The target is a bacterial toxin.

Target sequence: MPAITLRPLAITDLAEIWNYIADDSEQRADGFIDLLDRKINTLARRPNIGRIRDELAEGLRSFPVDRYIIFYRSIQKGIEIVRVLHGARDINTVFNEDY

Starting antibody Fv, heavy chain (HC) and light chain (LC), each numbered sequentially: VH: QVQLVQSGAEVKKPGASVKVSCKGSGYESFLAAIHWVRQAPGQRLEWIGEILLGNGETKYNQKFKGRVTLTVDISASTAYMELSSLRSEDTAVYYCARSEVVYGPYRLFDIWGQGTLVTVSS VL: DVVMTQSPLSLPVTPGEPASISCRSSQSLVSSRGRSALNWYLQKPGQSPQLLIYGASKRFSGVPDRFSGSGSGTDFTLKISRVEAEDVGVYYCMQSLEFPYTFGQGTKVEIK

Co-folded model of the target and the binder:
Amino acid sequence: MPAITLRPLAITDLAEIWNYIADDSEQRADGFIDLLDRKINTLARRPNIGRIRDELAEGLRSFPVDRYIIFYRSIQKGIEIVRVLHGARDINTVFNEDY
Amino acid sequence: QVQLVQSGAEVKKPGASVKVSCKGSGYESFLAAIHWVRQAPGQRLEWIGEILLGNGETKYNQKFKGRVTLTVDISASTAYMELSSLRSEDTAVYYCARSEVVYGPYRLFDIWGQGTLVTVSS
Amino acid sequence: DVVMTQSPLSLPVTPGEPASISCRSSQSLVSSRGRSALNWYLQKPGQSPQLLIYGASKRFSGVPDRFSGSGSGTDFTLKISRVEAEDVGVYYCMQSLEFPYTFGQGTKVEIK
Repeated sequence: MPAITLRPLAITDLAEIWNYIADDSEQRADGFIDLLDRKINTLARRPNIGRIRDELAEGLRSFPVDRYIIFYRSIQKGIEIVRVLHGARDINTVFNEDY
Repeated sequence: QVQLVQSGAEVKKPGASVKVSCKGSGYESFLAAIHWVRQAPGQRLEWIGEILLGNGETKYNQKFKGRVTLTVDISASTAYMELSSLRSEDTAVYYCARSEVVYGPYRLFDIWGQGTLVTVSS
Repeated sequence: DVVMTQSPLSLPVTPGEPASISCRSSQSLVSSRGRSALNWYLQKPGQSPQLLIYGASKRFSGVPDRFSGSGSGTDFTLKISRVEAEDVGVYYCMQSLEFPYTFGQGTKVEIK
């Protein structure tokens, strides 16, 4: 099976998404995390389906899920999940603030 | 249906090391963590540490720092706890338990292994 | 470390009667988003612990509704509205707000 690795900030992102949705409905939060899990597994099997985002970081790709965007890159025999961010966030600022 | 199956009981001498395995099918979730918890005879449960399956990051109870190492082999669906420099007070039942990392402070241990008795005798 | 204190430590009960277990923490268990980081486990004789209540008051899947949890901050309570023979064992509260996670001493519930 292809490997899936999450950066520490991606784990934080997923927890924040769950908590945000769970303030309204824990059932919906669980359902959305399940959806993200399924999409991440799809990306691991087919890593080239995401949009190339080299303008943000070399080798970065993005894949939308509802109002959120999965940012990932290919690694040997799998993918690394870099971030999972709400689409309304200023994406350029997020990736530039890492410097 | 999801279970954690631990390795068998061990008898060790003081100063030795022990490595307990925890095998399960729930490791296919990169959103899970494996925790280790021990219970000395007649004593409360004591958390040892956790390992995140998504990136291998560990957190340890400082009481065990320098003596405990947590690892995971994703391809074998097996987590390991190694405890070194064993003392008689390390005699306990050692449990592994699973949690989902995205539940924030709920860090609930919803699936537990059957426990592994480690006896340290001089 | 956050100290968790349970009372009573031994609770003999008559079947069909209610039981109540107290858990107190040395500091607030309310997270930054207002969630209570307090869980309850039951360890039946000869078994691994099993989750009963999470978030102070939320019943885990498959847990009978005779179990209920309450409290916030530093004072928490687990109640069993009508104790059954299968409820015997040691009940533990656990905090998951700060590392290291810590458990109470346990409350042994037994039929008298």

All structures and binding changes here are computed predictions, not measurements.

The first candidate swaps HC L to P at position 108, a CDR-H3 site with no steady toxin contact. Here's the takeaway: predicted binding improves, and this becomes the current lead. Proline makes no steady contact either, so any benefit may come from stiffening the loop.

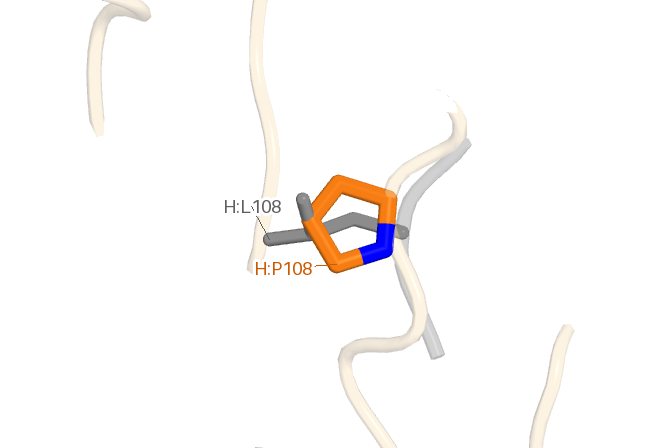
HC L to P at position 108, old side chain gray and new one orange, with no toxin residue (blue elsewhere) near enough to draw. In every panel, a dashed line is a polar contact in that particular model; some don't hold up in repeat predictions, and the text doesn't count them.

Next is LC R to L at position 35, in CDR-L1. The arginine rests against toxin W18 and A22, hydrogen-bonds to N19 and the A22 backbone, and forms salt bridges with D23 and E26. Leucine here — predicted call: far worse. The antibody can no longer be placed reliably, probably because leucine offers the two acids no charged partner.

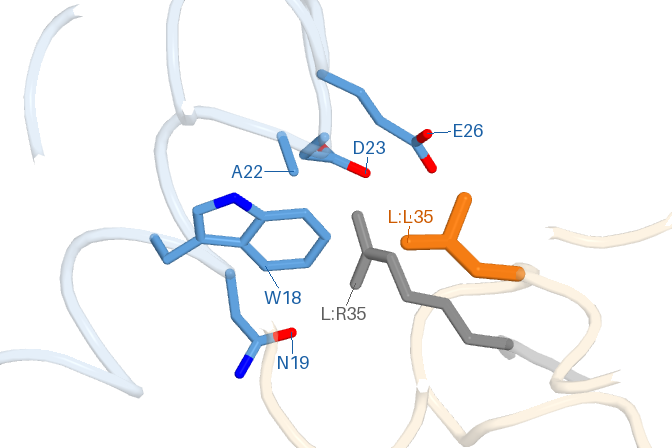
LC R to L at position 35, with toxin W18, N19, A22, D23 and E26.

This candidate pairs HC F to W at position 30 with HC Y to S at position 106. The phenylalanine lies against toxin I4, L6, D37 and I40, while the tyrosine contacts W18 and hydrogen-bonds to E26. Checked in silico, the pair looks like a large downgrade. Tryptophan keeps only toxin I4 and serine has no lasting contact; either loss could be responsible.

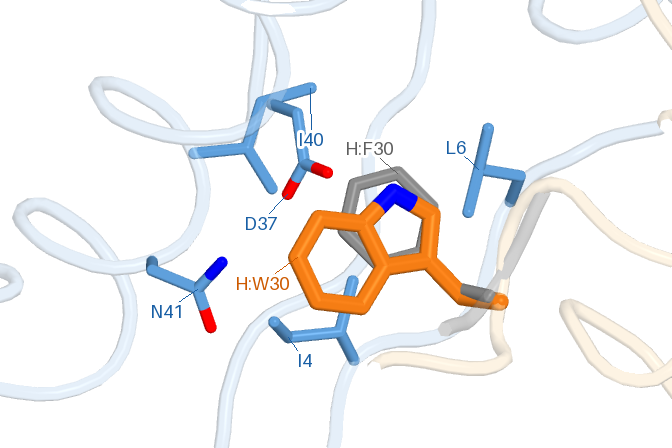
HC F to W at position 30, with toxin I4, L6, D37 and I40.

HC N to W at position 55 comes with LC R to Y at position 35. The CDR-H2 asparagine hydrogen-bonds to the toxin's L6 backbone, and the arginine pairs with D23 and E26. Grafting both onto the current lead greatly loosens its predicted grip. No dependable binding position emerges, plausibly because the aromatic rings cannot replace those polar links.

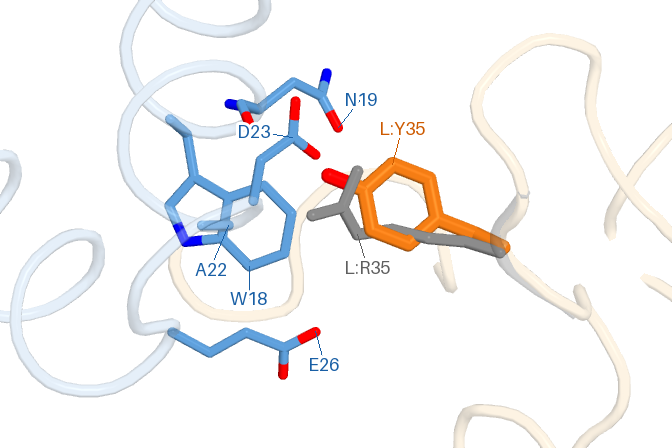
LC R to Y at position 35, overlaid on the earlier pose, with toxin W18, D23 and E26.

Three swaps come together: HC F to L at position 30, HC N to G at position 55 and LC R to Y at position 35. The old residues contact, respectively, the toxin's patch around I4, its L6 backbone, and its D23 and E26. The takeaway: predicted binding deteriorates sharply. The complex is too uncertain to assign blame, though the missing arginine is again a suspect.

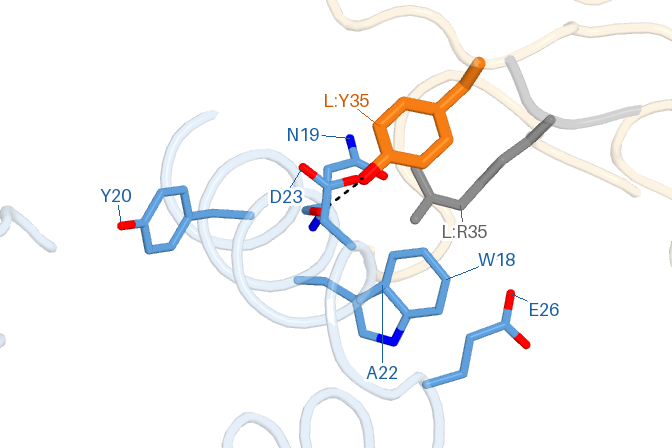
LC R to Y at position 35, with toxin W18, Y20, D23 and E26.

LC R to I at position 35 puts a branched hydrocarbon where arginine meets toxin W18, D23 and E26. Isoleucine — predicted call: far worse. As with leucine, placement is unreliable, suggesting that hydrophobic bulk cannot stand in for the charge.

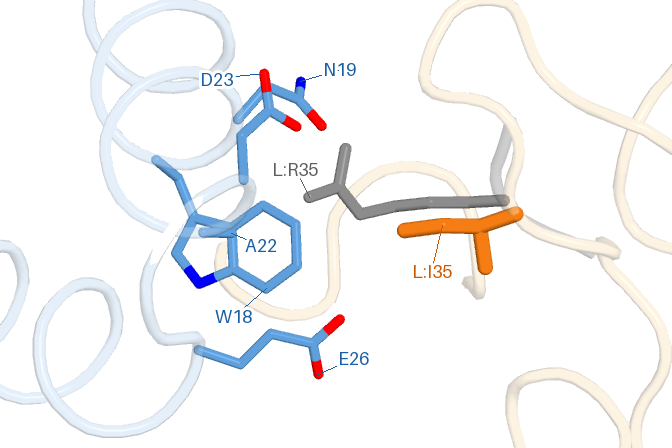
LC R to I at position 35, overlaid on the earlier pose, with toxin W18, D23 and E26.

HC G to H at position 54 changes a residue whose backbone hydrogen-bonds to that of L6, on a toxin strand. Checked in silico, it looks like a major downgrade. No clear binding position results; a side chain may crowd the close approach of the two backbones.

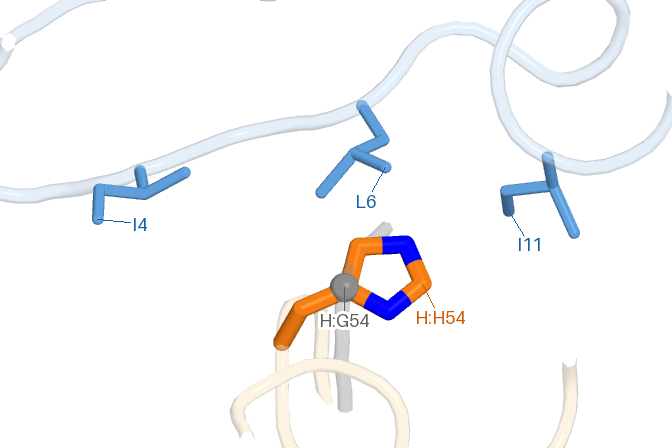
HC G to H at position 54, with toxin I4, L6 and I11.

HC L to D at position 52 replaces a CDR-H2 leucine that only brushes toxin I11. Grafting it onto the current lead greatly weakens the modelled grip. The antibody's placement becomes uncertain, which so light a contact does not explain. A charge may be poorly tolerated in this hydrophobic spot.

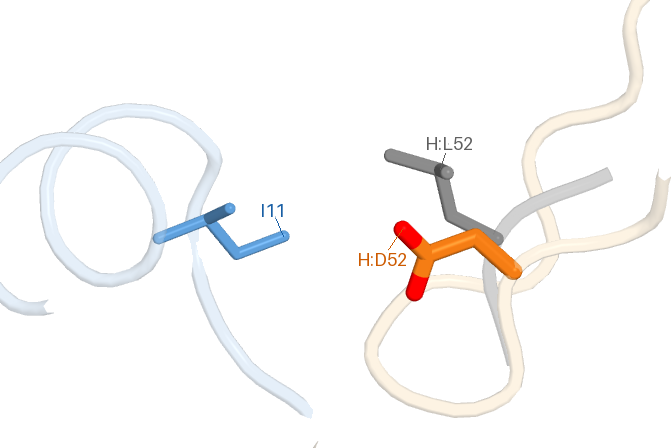
HC L to D at position 52, with toxin I11.

The next candidate combines HC L to I at position 52 with HC Y to R at position 103. The leucine grazes toxin I11, and the CDR-H3 tyrosine leans on W18 and D30. Here's the takeaway: predicted binding improves, and both swaps enter the current lead. Isoleucine still just grazes toxin I11. Arginine lies along toxin W18 and I33, hydrogen-bonds to the D30 backbone and forms salt bridges with D30 and D34. Elsewhere, HC L31 gains toxin L14 and HC E57 gains P8, while HC Y106 loses W18. Matching the acidic helix with a positive charge is the likely benefit, though neither swap is tested alone.

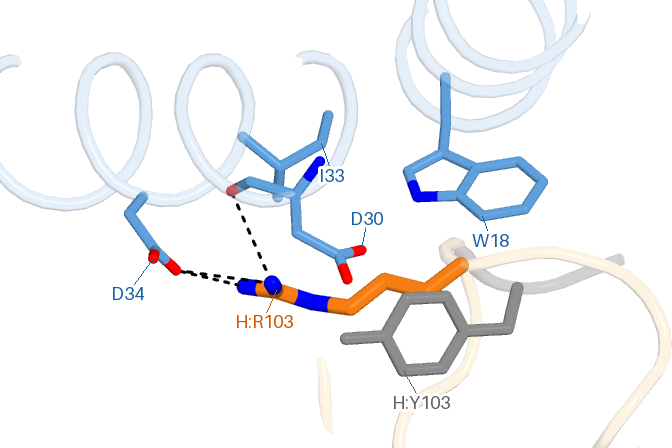
HC Y to R at position 103, with toxin W18, D30, I33 and D34.

LC R to H at position 35 replaces the arginine lying against toxin W18 and A22 and bridging D23 and E26. Histidine — predicted call: worse. It only skims toxin W18, N19 and E26, and is probably too short and too weakly charged to keep the salt bridges.

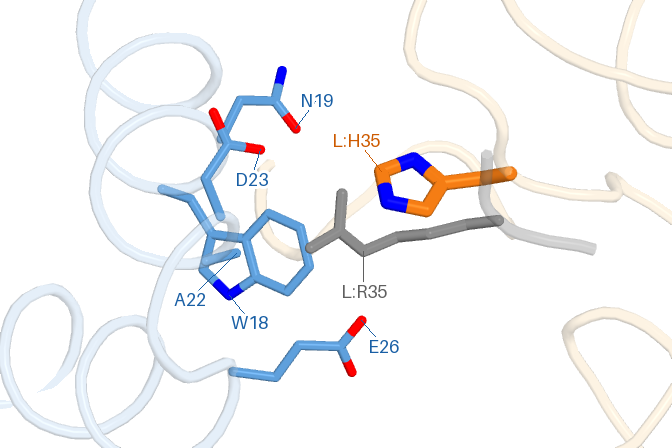
LC R to H at position 35, with toxin W18, N19, D23 and E26.

Three HC swaps follow: I to W at position 52, N to W at position 55 and R to M at position 103. The isoleucine and asparagine sit lightly near toxin I11, and the arginine pairs with D30 and D34. Checked in silico, the set looks like a severe downgrade. There is no trustworthy complex to inspect; crowding in CDR-H2 and the lost charge are both possible causes.

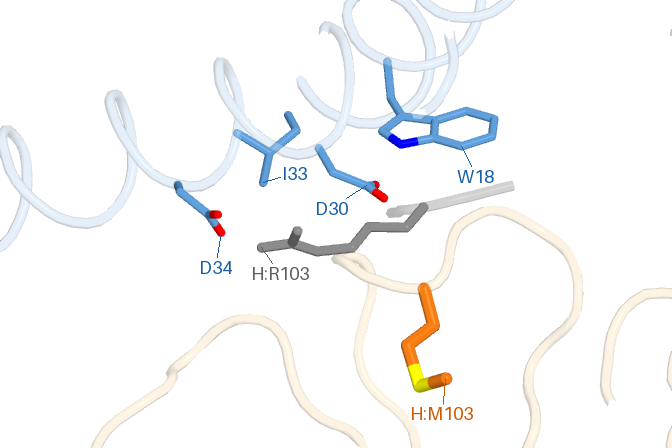
HC R to M at position 103, overlaid on the earlier pose, with toxin W18, D30, I33 and D34.

HC A to S at position 32 alters a CDR-H1 residue with no consistent toxin contact. Grafting it on leaves the predicted grip about the same, and the current lead keeps alanine. The added hydroxyl finds no steady partner on the toxin, which probably explains the tie.

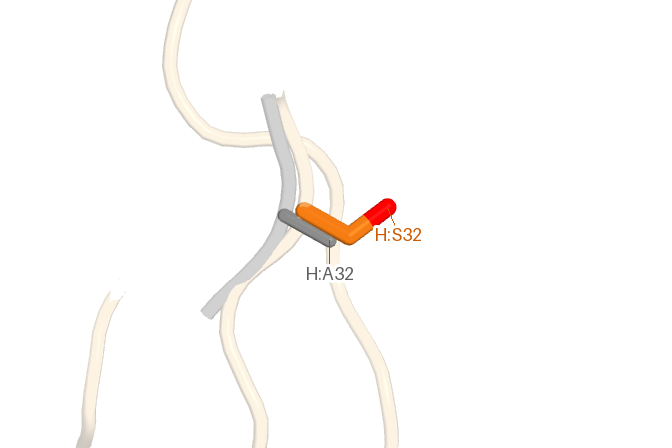
HC A to S at position 32, with no toxin residue near enough to draw.

This candidate carries HC G to P at position 54, HC N to G at position 55 and LC R to Y at position 35. The original glycine bonds to the toxin's L6 backbone, the asparagine skims L6 to P8 and I11, and the arginine holds D23 and E26. The takeaway: predicted binding falls steeply. All three new residues make only glancing contact, and HC F30, L31 and V102 lose toxin I4, L14 and A15, respectively. The missing backbone bond and salt bridges may both contribute.

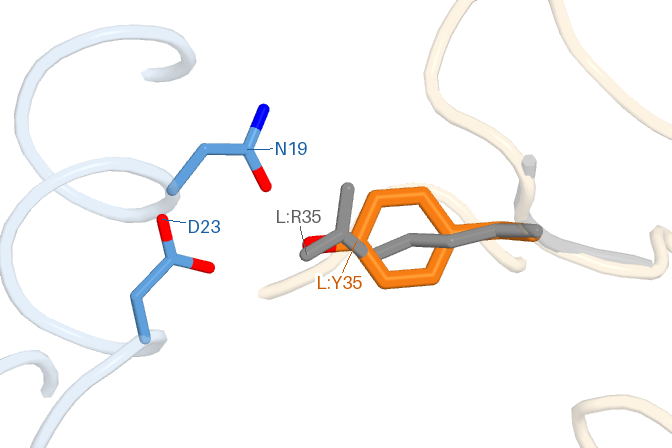
LC R to Y at position 35, the old binder overlaid on the new pose, with toxin N19 and D23.

Next come HC E to L at position 28, HC F to M at position 30 and HC E to D at position 100. Neither glutamate steadily touches the toxin, while the phenylalanine covers its I4, L6, D37 and I40. The trio — predicted call: better, making it the current lead. Methionine keeps only toxin I4, and the other two still lack steady contact. However, HC L31 gains toxin L6 and D37 and HC Y106 regains W18, although HC R103 loses its bond to the D30 backbone. The loops may settle more favorably, but no single swap can be credited.

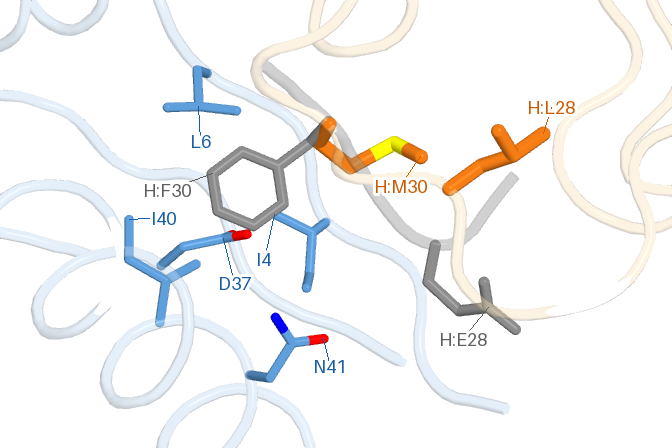
HC F to M at position 30 and E to L at position 28, with toxin I4, L6, D37 and N41.

HC S to V at position 29 is paired with HC G to D at position 54. The serine hydrogen-bonds to toxin D37, and the glycine to the L6 backbone. Checked in silico, this looks like a large downgrade. Aspartate contacts toxin T5 and L6 and still bonds to the L6 backbone, but valine makes no steady contact. HC Y27 and L31 also lose their links to toxin D37, and HC V102 loses A15. Disruption around toxin D37 may be the cost, from either swap.

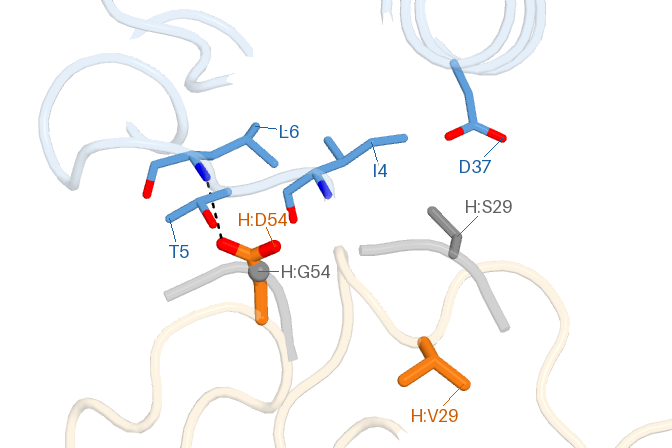
HC G to D at position 54 and S to V at position 29, with toxin T5, L6 and D37.

Another HC set is M to F at position 30, L to D at position 31 and R to Y at position 103. Methionine touches toxin I4, leucine nestles among L6, L14 and D37, and arginine bridges D30 and D34. Grafting these onto the current lead sharply loosens its predicted grip, leaving no reliable placement. Two swaps restore starting residues, so suspicion falls on the aspartate, an acid beside toxin leucines and D37, though it is not tested alone.

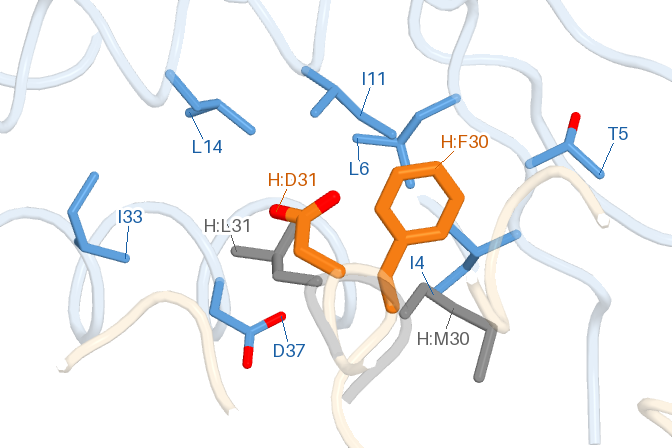
HC L to D at position 31 and M to F at position 30, overlaid on the earlier pose, with toxin I4, L6, L14 and D37.

HC S to H at position 29 comes with LC R to N at position 35. The serine bonds to toxin D37, and the arginine pairs with D23 and E26. Here's the takeaway: predicted binding deteriorates greatly. Histidine keeps the bond to toxin D37, but asparagine has no lasting contact. HC Y106 loses its packing against toxin W18 and E26, and HC L31 loses D37. New contacts from LC R33 and HC N55 apparently cannot offset these losses and the missing salt bridges.

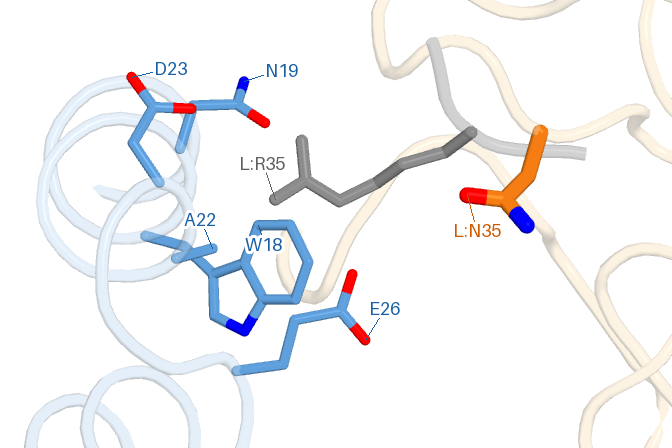
LC R to N at position 35, with toxin W18, N19, D23 and E26.

The best design overall is predicted to bind far better than the start. Its swaps are all in the HC: E to L at position 28, F to M at position 30, L to I at position 52, E to D at position 100, Y to R at position 103 and L to P at position 108.

Final sequence: VH: QVQLVQSGAEVKKPGASVKVSCKGSGYLSMLAAIHWVRQAPGQRLEWIGEIILGNGETKYNQKFKGRVTLTVDISASTAYMELSSLRSEDTAVYYCARSDVVRGPYRPFDIWGQGTLVTVSS VL: DVVMTQSPLSLPVTPGEPASISCRSSQSLVSSRGRSALNWYLQKPGQSPQLLIYGASKRFSGVPDRFSGSGSGTDFTLKISRVEAEDVGVYYCMQSLEFPYTFGQGTKVEIK

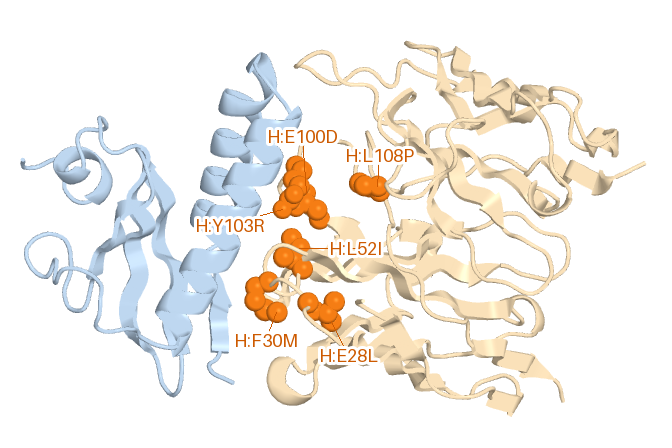
The final complex, toxin pale blue and antibody pale orange, with side chains that differ from the start as orange spheres.

The predictions favor long, positive side chains facing the toxin's acidic helical surface. LC R35 pairs with toxin D23 and E26, supported by LC R33 and K58, and HC R103 pairs with toxin D30 and D34. They also favor hydrophobic HC M30, L31 and V102 against toxin I4, L6, L14 and I33, and aromatic HC Y106 against toxin W18 and E26. Hydrogen-bond donors at HC Y27 and S29 suit toxin D37, and small HC G54 suits the toxin's L6 backbone.

The clearest thing to avoid is replacing LC R35, since every candidate that does so is predicted to bind worse. The predictions also disfavor a side chain at HC position 54, an acid at HC position 52 and, less certainly, an acid at HC position 31.